Designing a nanobody against a Bacteroidota DUF6922 protein

A mostly helical surface that mixes aromatic and aliphatic side chains with polar and charged ones poses a double problem: a binder must cover the greasy parts while giving any polar group it buries a partner in place of water. The target here, a DUF6922 domain-containing protein from Bacteroidota, offers such a site. All structures and changes in binding below are computed, not measured.

Target sequence: MANELPPAVRAALWSLDTGRIDLDRHRQRIVTNILNLGTHEAVTWLFKTYPRERIAEVVAYPRPGEWDRRSLNFWALVFDVEPRMTSRF

Starting nanobody: QVQLQESGGGLVEAGGSLRLSCLGSGLVYEIVFVGWFRQAPGKEREFVASILWLGGITNYADSVKGRFTISRDNAKNTVYLQMSSLKPEDTAVYYCAGRLPDGRLVWGQGTQVTVSS

A model of the two together, with the target as the first chain:
Amino acid sequence: MANELPPAVRAALWSLDTGRIDLDRHRQRIVTNILNLGTHEAVTWLFKTYPRERIAEVVAYPRPGEWDRRSLNFWALVFDVEPRMTSRF
Amino acid sequence: QVQLQESGGGLVEAGGSLRLSCLGSGLVYEIVFVGWFRQAPGKEREFVASILWLGGITNYADSVKGRFTISRDNAKNTVYLQMSSLKPEDTAVYYCAGRLPDGRLVWGQGTQVTVSS
């Protein structure tokens, strides 16, 4: 298996050091970025890579300033969660 | 521009079946994700089912699992919701919504489903 992320996924992760991406450690950022701005391939990869519950958890506990409000509202409906904004501190 | 149009709603007896259609027009290949949602009178809109445009990954709300099936017909640019074993509590306006690669959302106008007892 290649360690390399698909190009579409890397494009959604422009703010991360793409040479050191860890799927577990970076789950919050990966899920947030792809759900907000990901293309077909990135979103499909996301749903194939993480269990639904692990994606829903990120939507349920969004970090302030990381989400487009309309995207958060949409995905919160999709995953049937009520987002609880987390503190940056 | 991408537009979504629902059809297939109507009146059906409890235990019956109905198929809703969500027809995409415009640059439909840009749709990433299609979901069905519903809103009953006096209630908030809720998720029903979804399908990824690529790969065909589906999800269902617990209240409809085993009764509803979402599917996609690539040739017709249409997403279907096959509803079976309908209950009066399924009565609602049903909406389809699509998510585009740039984060934009497209909602249909809705189609009424009424399940009589």
């Amino acid at each position: 298996m290649a360690n390399e992320l698909p190009p579409a996924v890397r494009a959604a992760l422009w703010s991360l050091d793409t040479g050191r991406i860890d799927l577990d450690r970076h789950r919050q950022r990966i899920v947030t970025n792809i759900l907000n701005l990901g293309t077909h391939e990135a979103v499909t990869w996301l749903f194939k890579t993480y269990p639904r519950e692990r994606i829903a958890e990120v939507v349920a506990y969004p970090r302030p300033g990381e989400w487009d409000r309309r995207s958060l509202n949409f995905w919160a409906l999709v995953f049937d969660v009520e987002p609880r904004m987390t503190s940056r501190f | 521009q991408v537009q979504l149009q629902e059809s297939g709603g109507g009146l059906v007896e409890a235990g019956g079946s109905l198929r809703l259609s969500c027809l995409g027009s415009g640059l439909v290949y840009e749709i990433v994700f299609v979901g069905w949602f519903r809103q009953a009178p006096g209630k908030e809109r809720e998720f029903v089912a979804s399908i990824l445009w690529l790969g065909g990954i589906t999800n269902y709300a617990d209240s409809v699992k085993g009764r509803f099936t979402i599917s996609r017909d690539n040739a017709k640019n249409t997403v279907y919701l096959q509803m079976s074993s309908l209950k009066p509590e399924d009565t609602a306006v049903y909406y389809c919504a699509g998510r585009l690669p740039d984060g934009r959302l497209v909602w249909g106008q809705g189609t009424q489903v009424t399940v009589s007892s």

Residues are numbered sequentially along each chain, not by an antibody scheme. Each candidate is made from the best design so far, called the reference, and compared with it. All mutations are in the binder's three variable loops, CDR1, CDR2 and CDR3.

Candidate 1. True or false: V32I, in CDR1, changes binding very little. Prediction: false; binding deteriorates. The binder's Val32 rests against the target's His40 and Val43, whereas the isoleucine variant cannot be placed reliably on the target. The space may be too tight for an extra carbon, though no trustworthy structure confirms this.

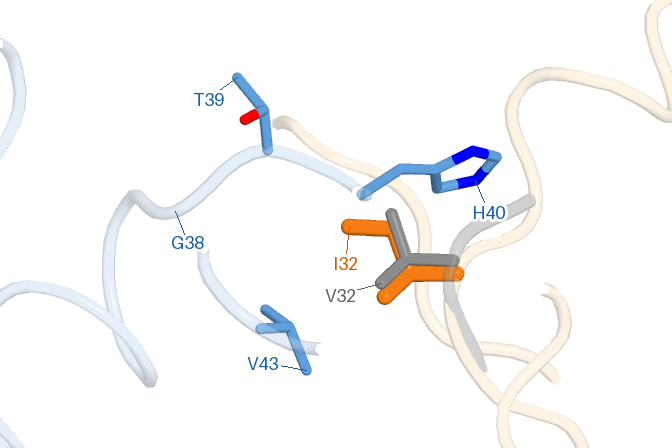
V32I beside the target's Thr39, His40 and Val43, with the old side chain gray, the new one orange and target residues blue. These views use one predicted model apiece and draw its polar contacts as dashes; the description keeps to bonds found in a majority of the models.

Candidate 2. How does L105V, in CDR3, compare with the reference in affinity? Prediction: it outperforms the reference. Leucine lies against the target's Arg70 and Phe74; valine keeps only Phe74, and the binder's Phe33 gains a contact with the target's Phe47. The shorter side chain may let the neighbouring hydrophobic surfaces settle together. L105V is carried forward.

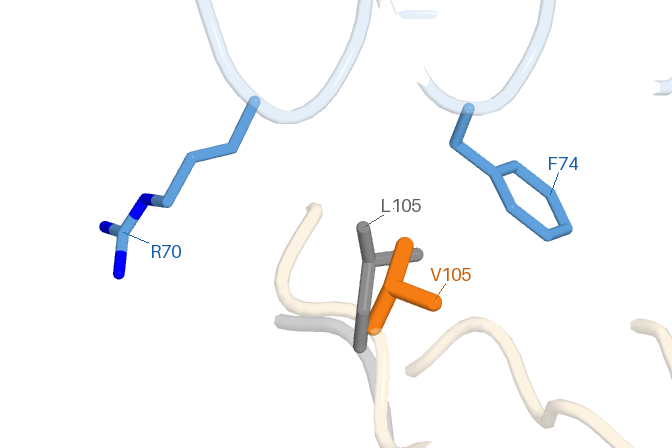
L105V with the target's Arg70 and Phe74.

Candidate 3. If V32S, N59Q and R99V were made together, would binding suffer? Prediction: yes, it would. In CDR1, Ser32 keeps the target's His40, adding a backbone hydrogen bond, but loses Val43. In CDR2, Gln59 hydrogen-bonds to the target's Arg52 and meets its Phe47. In CDR3, Val99 touches the target's Phe74 and Trp75 but gives up arginine's hydrogen bonds to the backbone of Ile34, Leu35 and Gly38. No one mutation can be singled out.

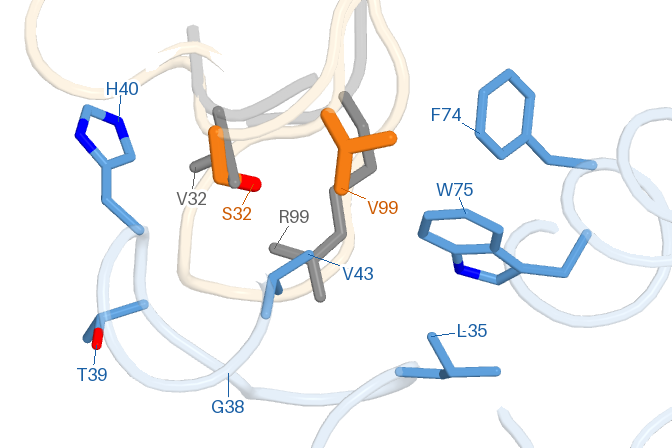
R99V and V32S with the target's Leu35, Gly38, His40, Val43, Phe74 and Trp75.

Candidate 4. What is the expected effect of I57Q, in CDR2? Prediction: enhanced binding. Isoleucine leans on the target's Lys48, while glutamine only grazes Lys48 and Phe47. No new contact explains the gain, although a polar amide plausibly suits a position near a charged lysine better than hydrocarbon does. I57Q joins the reference.

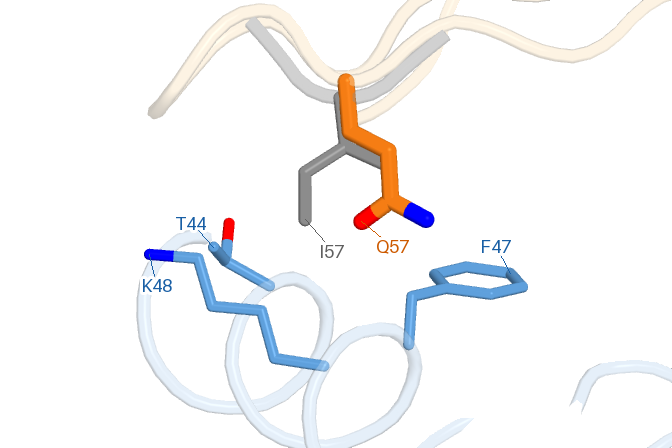
I57Q with the target's Thr44, Phe47 and Lys48.

Candidate 5. True or false: N59Q on its own makes little difference to binding. Prediction: false; binding deteriorates sharply. Asparagine only brushes the target's Arg52, and the longer glutamine hydrogen-bonds to it. Meanwhile the binder's Arg99 trades its bonds to the target's Ile34 and Gly38 backbone for one to Asn36 and a contact with Trp75. That rearrangement may contribute, but the contacts do not clearly explain so large a loss.

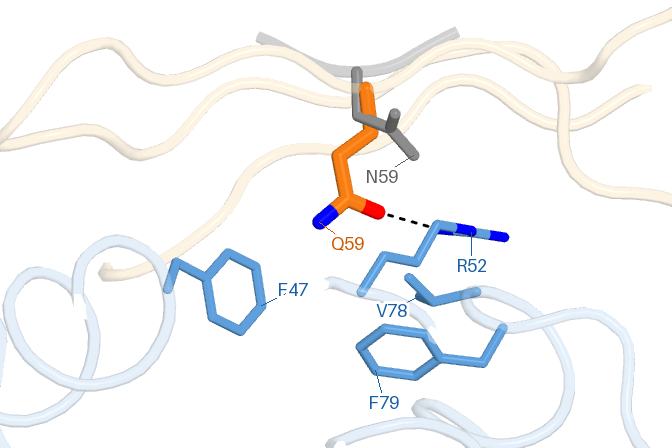
N59Q with the target's Phe47, Arg52, Val78 and Phe79.

Candidate 6. Where does R99T stand against the reference in affinity? Prediction: it falls far short. Arginine lies on the target's Phe74 and reaches the backbone of Ile34, Leu35 and Gly38, around the end of a helix. With threonine, no dependable complex emerges. Helix ends of this kind expose carbonyl oxygens, and a short, neutral side chain probably cannot serve them.

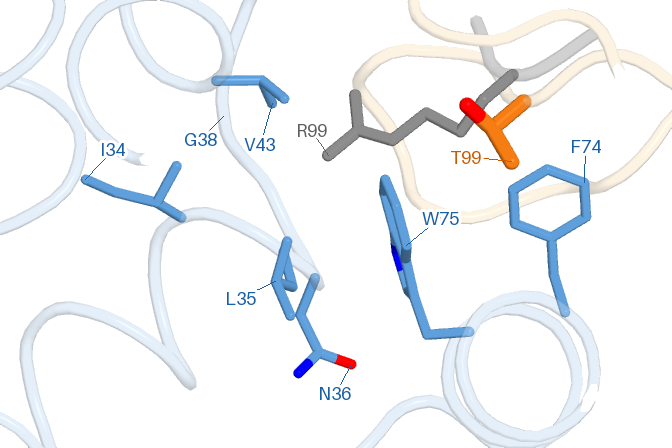
R99T with the target's Ile34, Leu35, Asn36, Gly38 and Phe74.

Candidate 7. Would binding suffer if CDR2 carried L54G? Prediction: yes, severely. Leu54 covers the target's His40 and Glu41 and makes a backbone hydrogen bond to Thr44; glycine hardly reaches His40 or Thr44. The binder's Tyr29 and Ile31 also lose their backbone bonds to His40, and Val32 leaves the target's Thr39, though Arg99 gains Trp75. The leucine seems to brace both loops around the histidine.

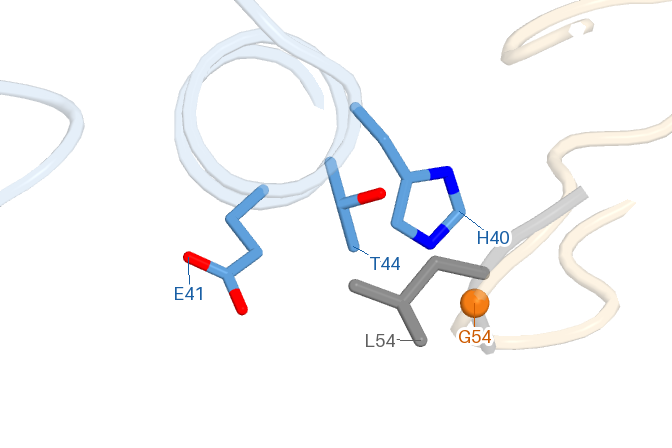
L54G with the target's His40, Glu41 and Thr44.

Candidate 8. In brief, what should D102L, in CDR3, do to binding? Prediction: it should diminish it. Both side chains merely skim the target's Asn36 and Leu37, and leucine also skims Arg70, so the new hydrocarbon finds little to bury itself against. The binder's Gly103 gains a backbone bond to Asn36, while Arg99 shifts as in candidate 5. Either that shift or the lost charge could be responsible.

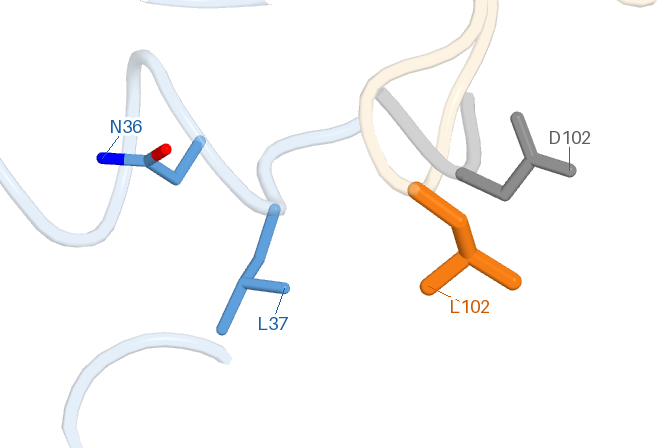
D102L with the target's Asn36 and Leu37.

Candidate 9. True or false: R99Y leaves binding nearly unchanged. Prediction: false; binding becomes much weaker. Tyrosine keeps the hydrogen bond to the target's Leu35 backbone, adds one to Ser71 and lies against Phe74 and Trp75, but drops the bonds to Ile34 and Gly38. Elsewhere, the binder's Asp102 gains a backbone bond to the target's Arg70, and Phe33 loses the target's Phe47. A neutral ring appears a poor replacement for a cation here.

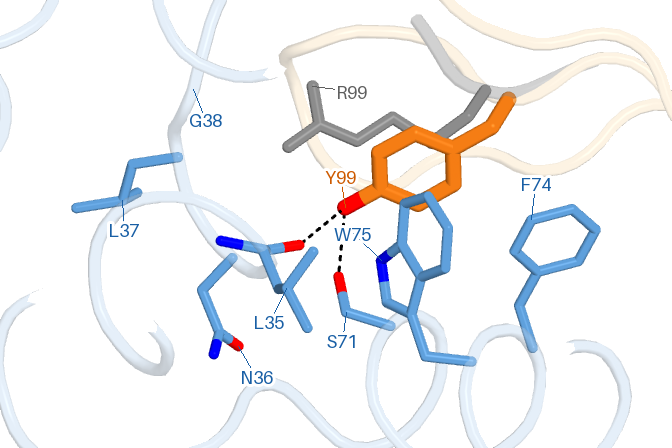
R99Y with the target's Leu35, Gly38, Ser71, Phe74 and Trp75.

Candidate 10. How does the variant with F33D, L52Q and G103S compare in affinity? Prediction: it is far below the reference. In the reference, CDR1's Phe33 nestles among the target's Phe47, Phe74, Trp75 and Val78, CDR2's Leu52 covers Thr44 and Phe47, and CDR3's Gly103 lightly touches Asn36 and Ser71. The variant has no credible binding position. Polar and charged groups would be costly on this hydrophobic patch, but the three effects cannot be separated.

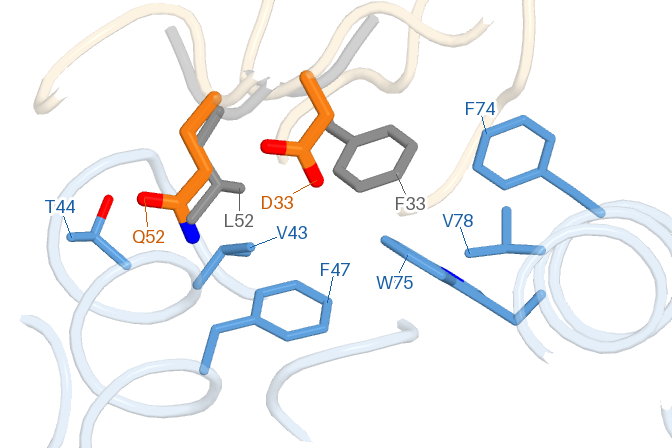
F33D and L52Q, overlaid on the reference pose, with the target's Thr44, Phe47, Phe74, Trp75 and Val78.

Candidate 11. If E30V, V32N and L54G were combined, would binding suffer? Prediction: yes, greatly. Glu30, in CDR1, has scant contact with the target's His40, but Val32 and Leu54 both press against it, and without them the placement becomes uncertain. L54G is already damaging alone, so this says little about the other two mutations.

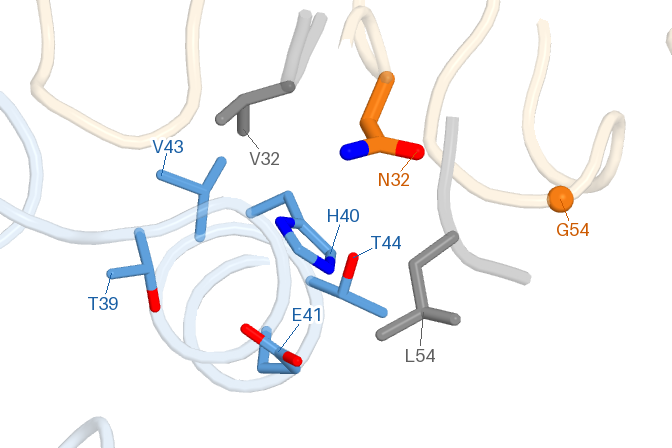
V32N and L54G with the target's Thr39, His40, Glu41, Val43 and Thr44.

Candidate 12. What effect is expected from R99K? Prediction: stronger binding. In place of arginine's three backbone partners, lysine hydrogen-bonds to the target's Asn36 backbone and to Ser71, and lies along Ser71, Phe74 and Trp75. The binder's Pro101 gains the target's Thr39, and the binder's Glu44 is no longer near the like charge of the target's Glu82. A slimmer cation may fit better while retaining the charge. R99K is kept.

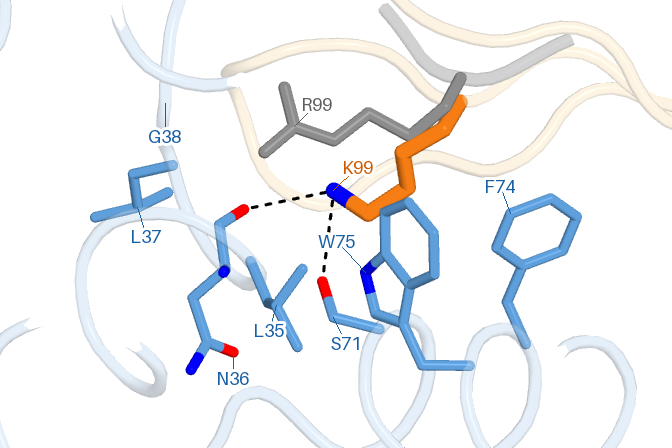
R99K with the target's Leu35, Asn36, Ser71, Phe74 and Trp75.

Candidate 13. True or false: V32T changes binding very little. Prediction: true. Threonine has nearly valine's shape and touches the same target residues, Thr39, His40 and Val43. Set beside the isoleucine result, this suggests that size matters more here than strict hydrophobicity. The reference keeps valine.

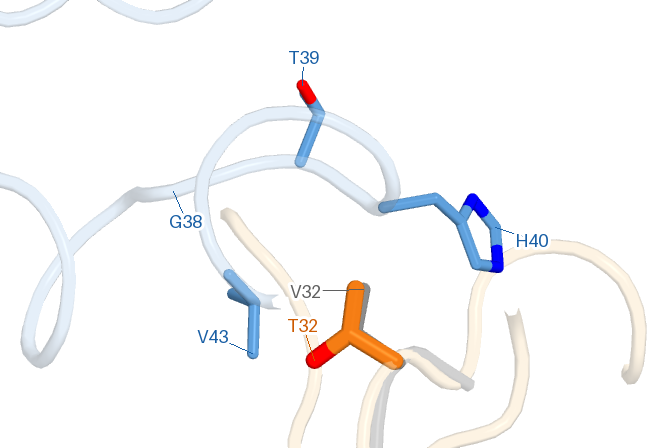
V32T with the target's Thr39, His40 and Val43.

Candidate 14. How does the combination of L54R, G103A and V105I compare in affinity? Prediction: it matches the reference closely. Arg54 still covers the target's His40, losing Glu41 but making a backbone bond to Thr44. Ala103 exchanges glycine's backbone bond to the target's Ser71 for contact with Asp68, and Ile105 reaches Arg70 as well as Phe74. The mutations may be individually neutral or may offset one another; none is adopted.

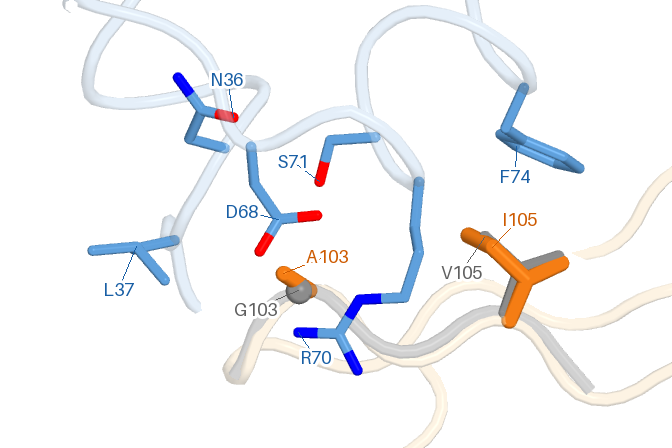
G103A and V105I with the target's Asp68, Arg70, Ser71 and Phe74.

Candidate 15. Would Y29F, E30L and W53V together harm binding? Prediction: no, binding would improve. All three sit by the target's His40. In CDR1, Phe29 keeps tyrosine's backbone bond and Leu30 stays as peripheral as glutamate; in CDR2, Val53 touches the histidine as tryptophan does. The one addition is a backbone-to-backbone bond between the binder's Gly103 and the target's Asn36. The contacts do not reveal which mutation helps, and all three are carried forward.

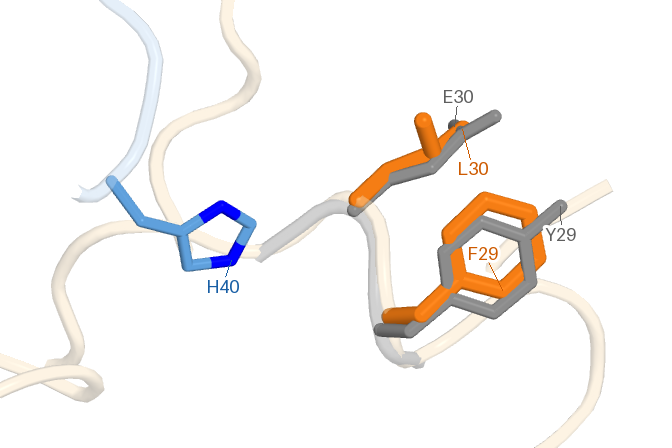
Y29F and E30L with the target's His40.

Candidate 16. What is the expected effect of I31L, V32L and F33N, all in CDR1? Prediction: greatly diminished binding. In the reference, Ile31 bonds through its backbone to the target's His40, Val32 fits against Thr39, His40 and Val43, and Phe33 meets Phe74, Trp75 and Val78. The variant yields no convincing complex. Crowding at position 32 and loss of the ring at 33 are both plausible, untangled by nothing in this candidate.

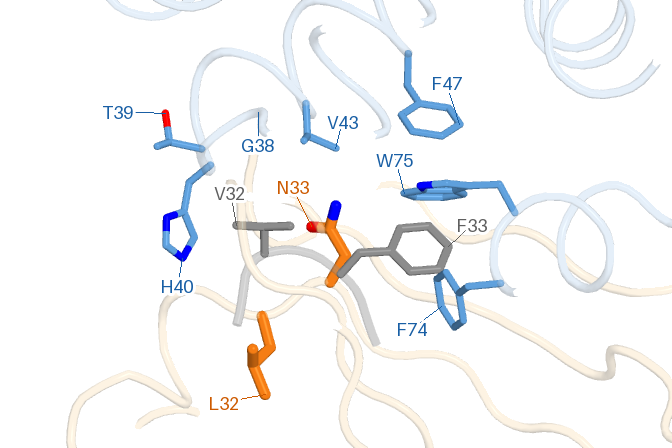
F33N and V32L, overlaid on the reference pose, with the target's His40, Val43, Phe74 and Trp75.

Candidate 17. True or false: K99M has little effect on binding. Prediction: false; binding deteriorates badly. Lysine now hydrogen-bonds to the target's Ser71 and the backbone of Leu35 and Asn36, while the methionine variant cannot be positioned with confidence. Methionine is similarly long and flexible but has no charged, hydrogen-donating tip, so length alone seems insufficient.

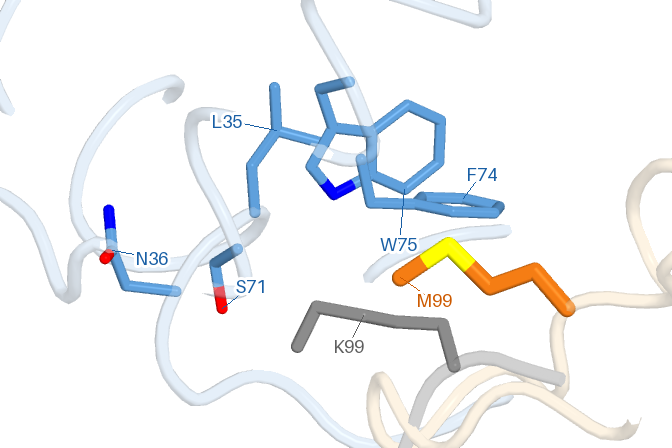
K99M with the target's Leu35, Asn36, Ser71, Phe74 and Trp75.

Candidate 18. How does K99Y compare with the reference in affinity? Prediction: it falls well short, by a large margin. Tyrosine reproduces lysine's contacts except the bond to the target's Asn36 backbone. The binder's Gly103 loses its bonds to the target's Asn36 and Ser71, although Asp102 gains one to Arg70. Similar contacts can thus hide different chemistry: the ring lacks the charge and may displace the loop.

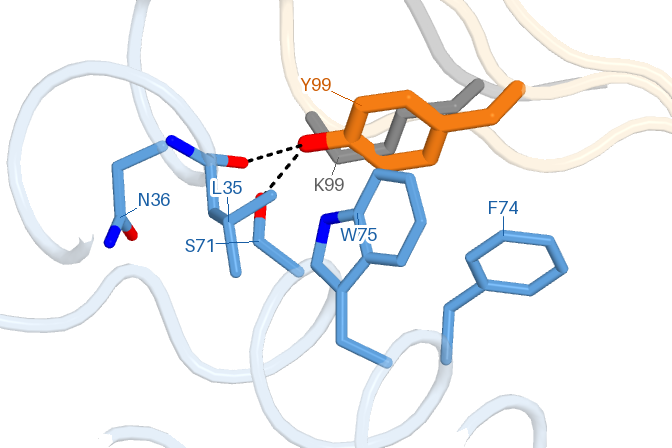
K99Y with the target's Leu35, Asn36, Ser71, Phe74 and Trp75.

Candidate 19. If F29V were made, would binding suffer? Prediction: no, it would hold steady. Both residues hydrogen-bond to the target's His40 through their backbone, which probably explains why the side chain matters little. The reference keeps phenylalanine.

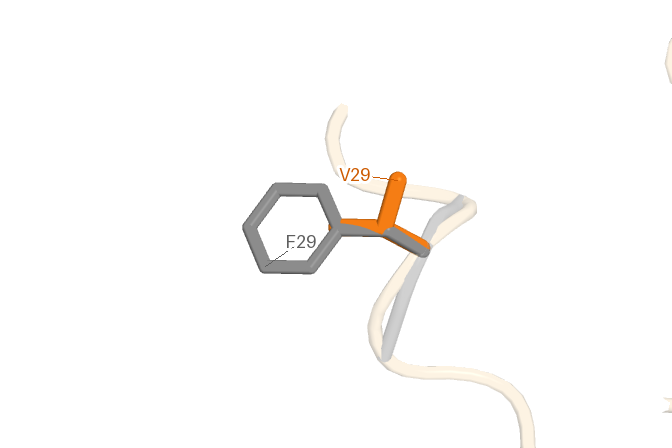
F29V, with no target residue close enough to be drawn.

The best design overall is candidate 15, carrying Y29F, E30L, W53V, I57Q, R99K and L105V. Its interface is modelled with confidence, and it is predicted to bind far better than the starting nanobody.

Final nanobody: QVQLQESGGGLVEAGGSLRLSCLGSGLVFLIVFVGWFRQAPGKEREFVASILVLGGQTNYADSVKGRFTISRDNAKNTVYLQMSSLKPEDTAVYYCAGKLPDGRVVWGQGTQVTVSS

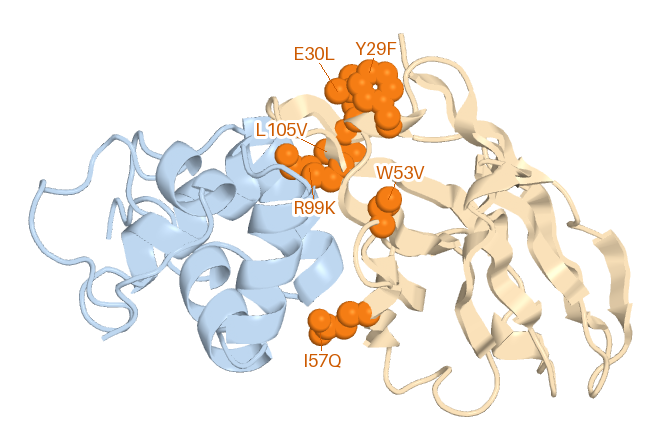
The final complex, with the target pale blue, the binder pale orange and side chains that differ from the start as orange spheres.

The predictions favor a long, flexible cation at binder position 99, lysine above arginine, reaching the target's Leu35 and Asn36 backbone and Ser71 while lying along Phe74 and Trp75. Around the target's His40, they favor backbone hydrogen bonds from binder positions 29 and 31, a small branched valine or threonine at 32, and a substantial side chain such as leucine at 54.

The target's hydrophobic patch of Phe47, Phe74, Trp75, Leu77 and Val78 is covered by the binder's Phe33, Leu52 and Val105 and its framework residues Phe37, Phe47 and Trp107. Valine is preferred to leucine at 105, while the case for Phe33 and Leu52 rests on their contacts and on combined mutations only. At the margins, the predictions favor glutamine at binder position 57, asparagine at 59 and aspartate at 102. They disfavor neutral residues at 99, isoleucine at 32, glycine at 54, glutamine at 59 and leucine at 102, even where these offer a new hydrogen bond.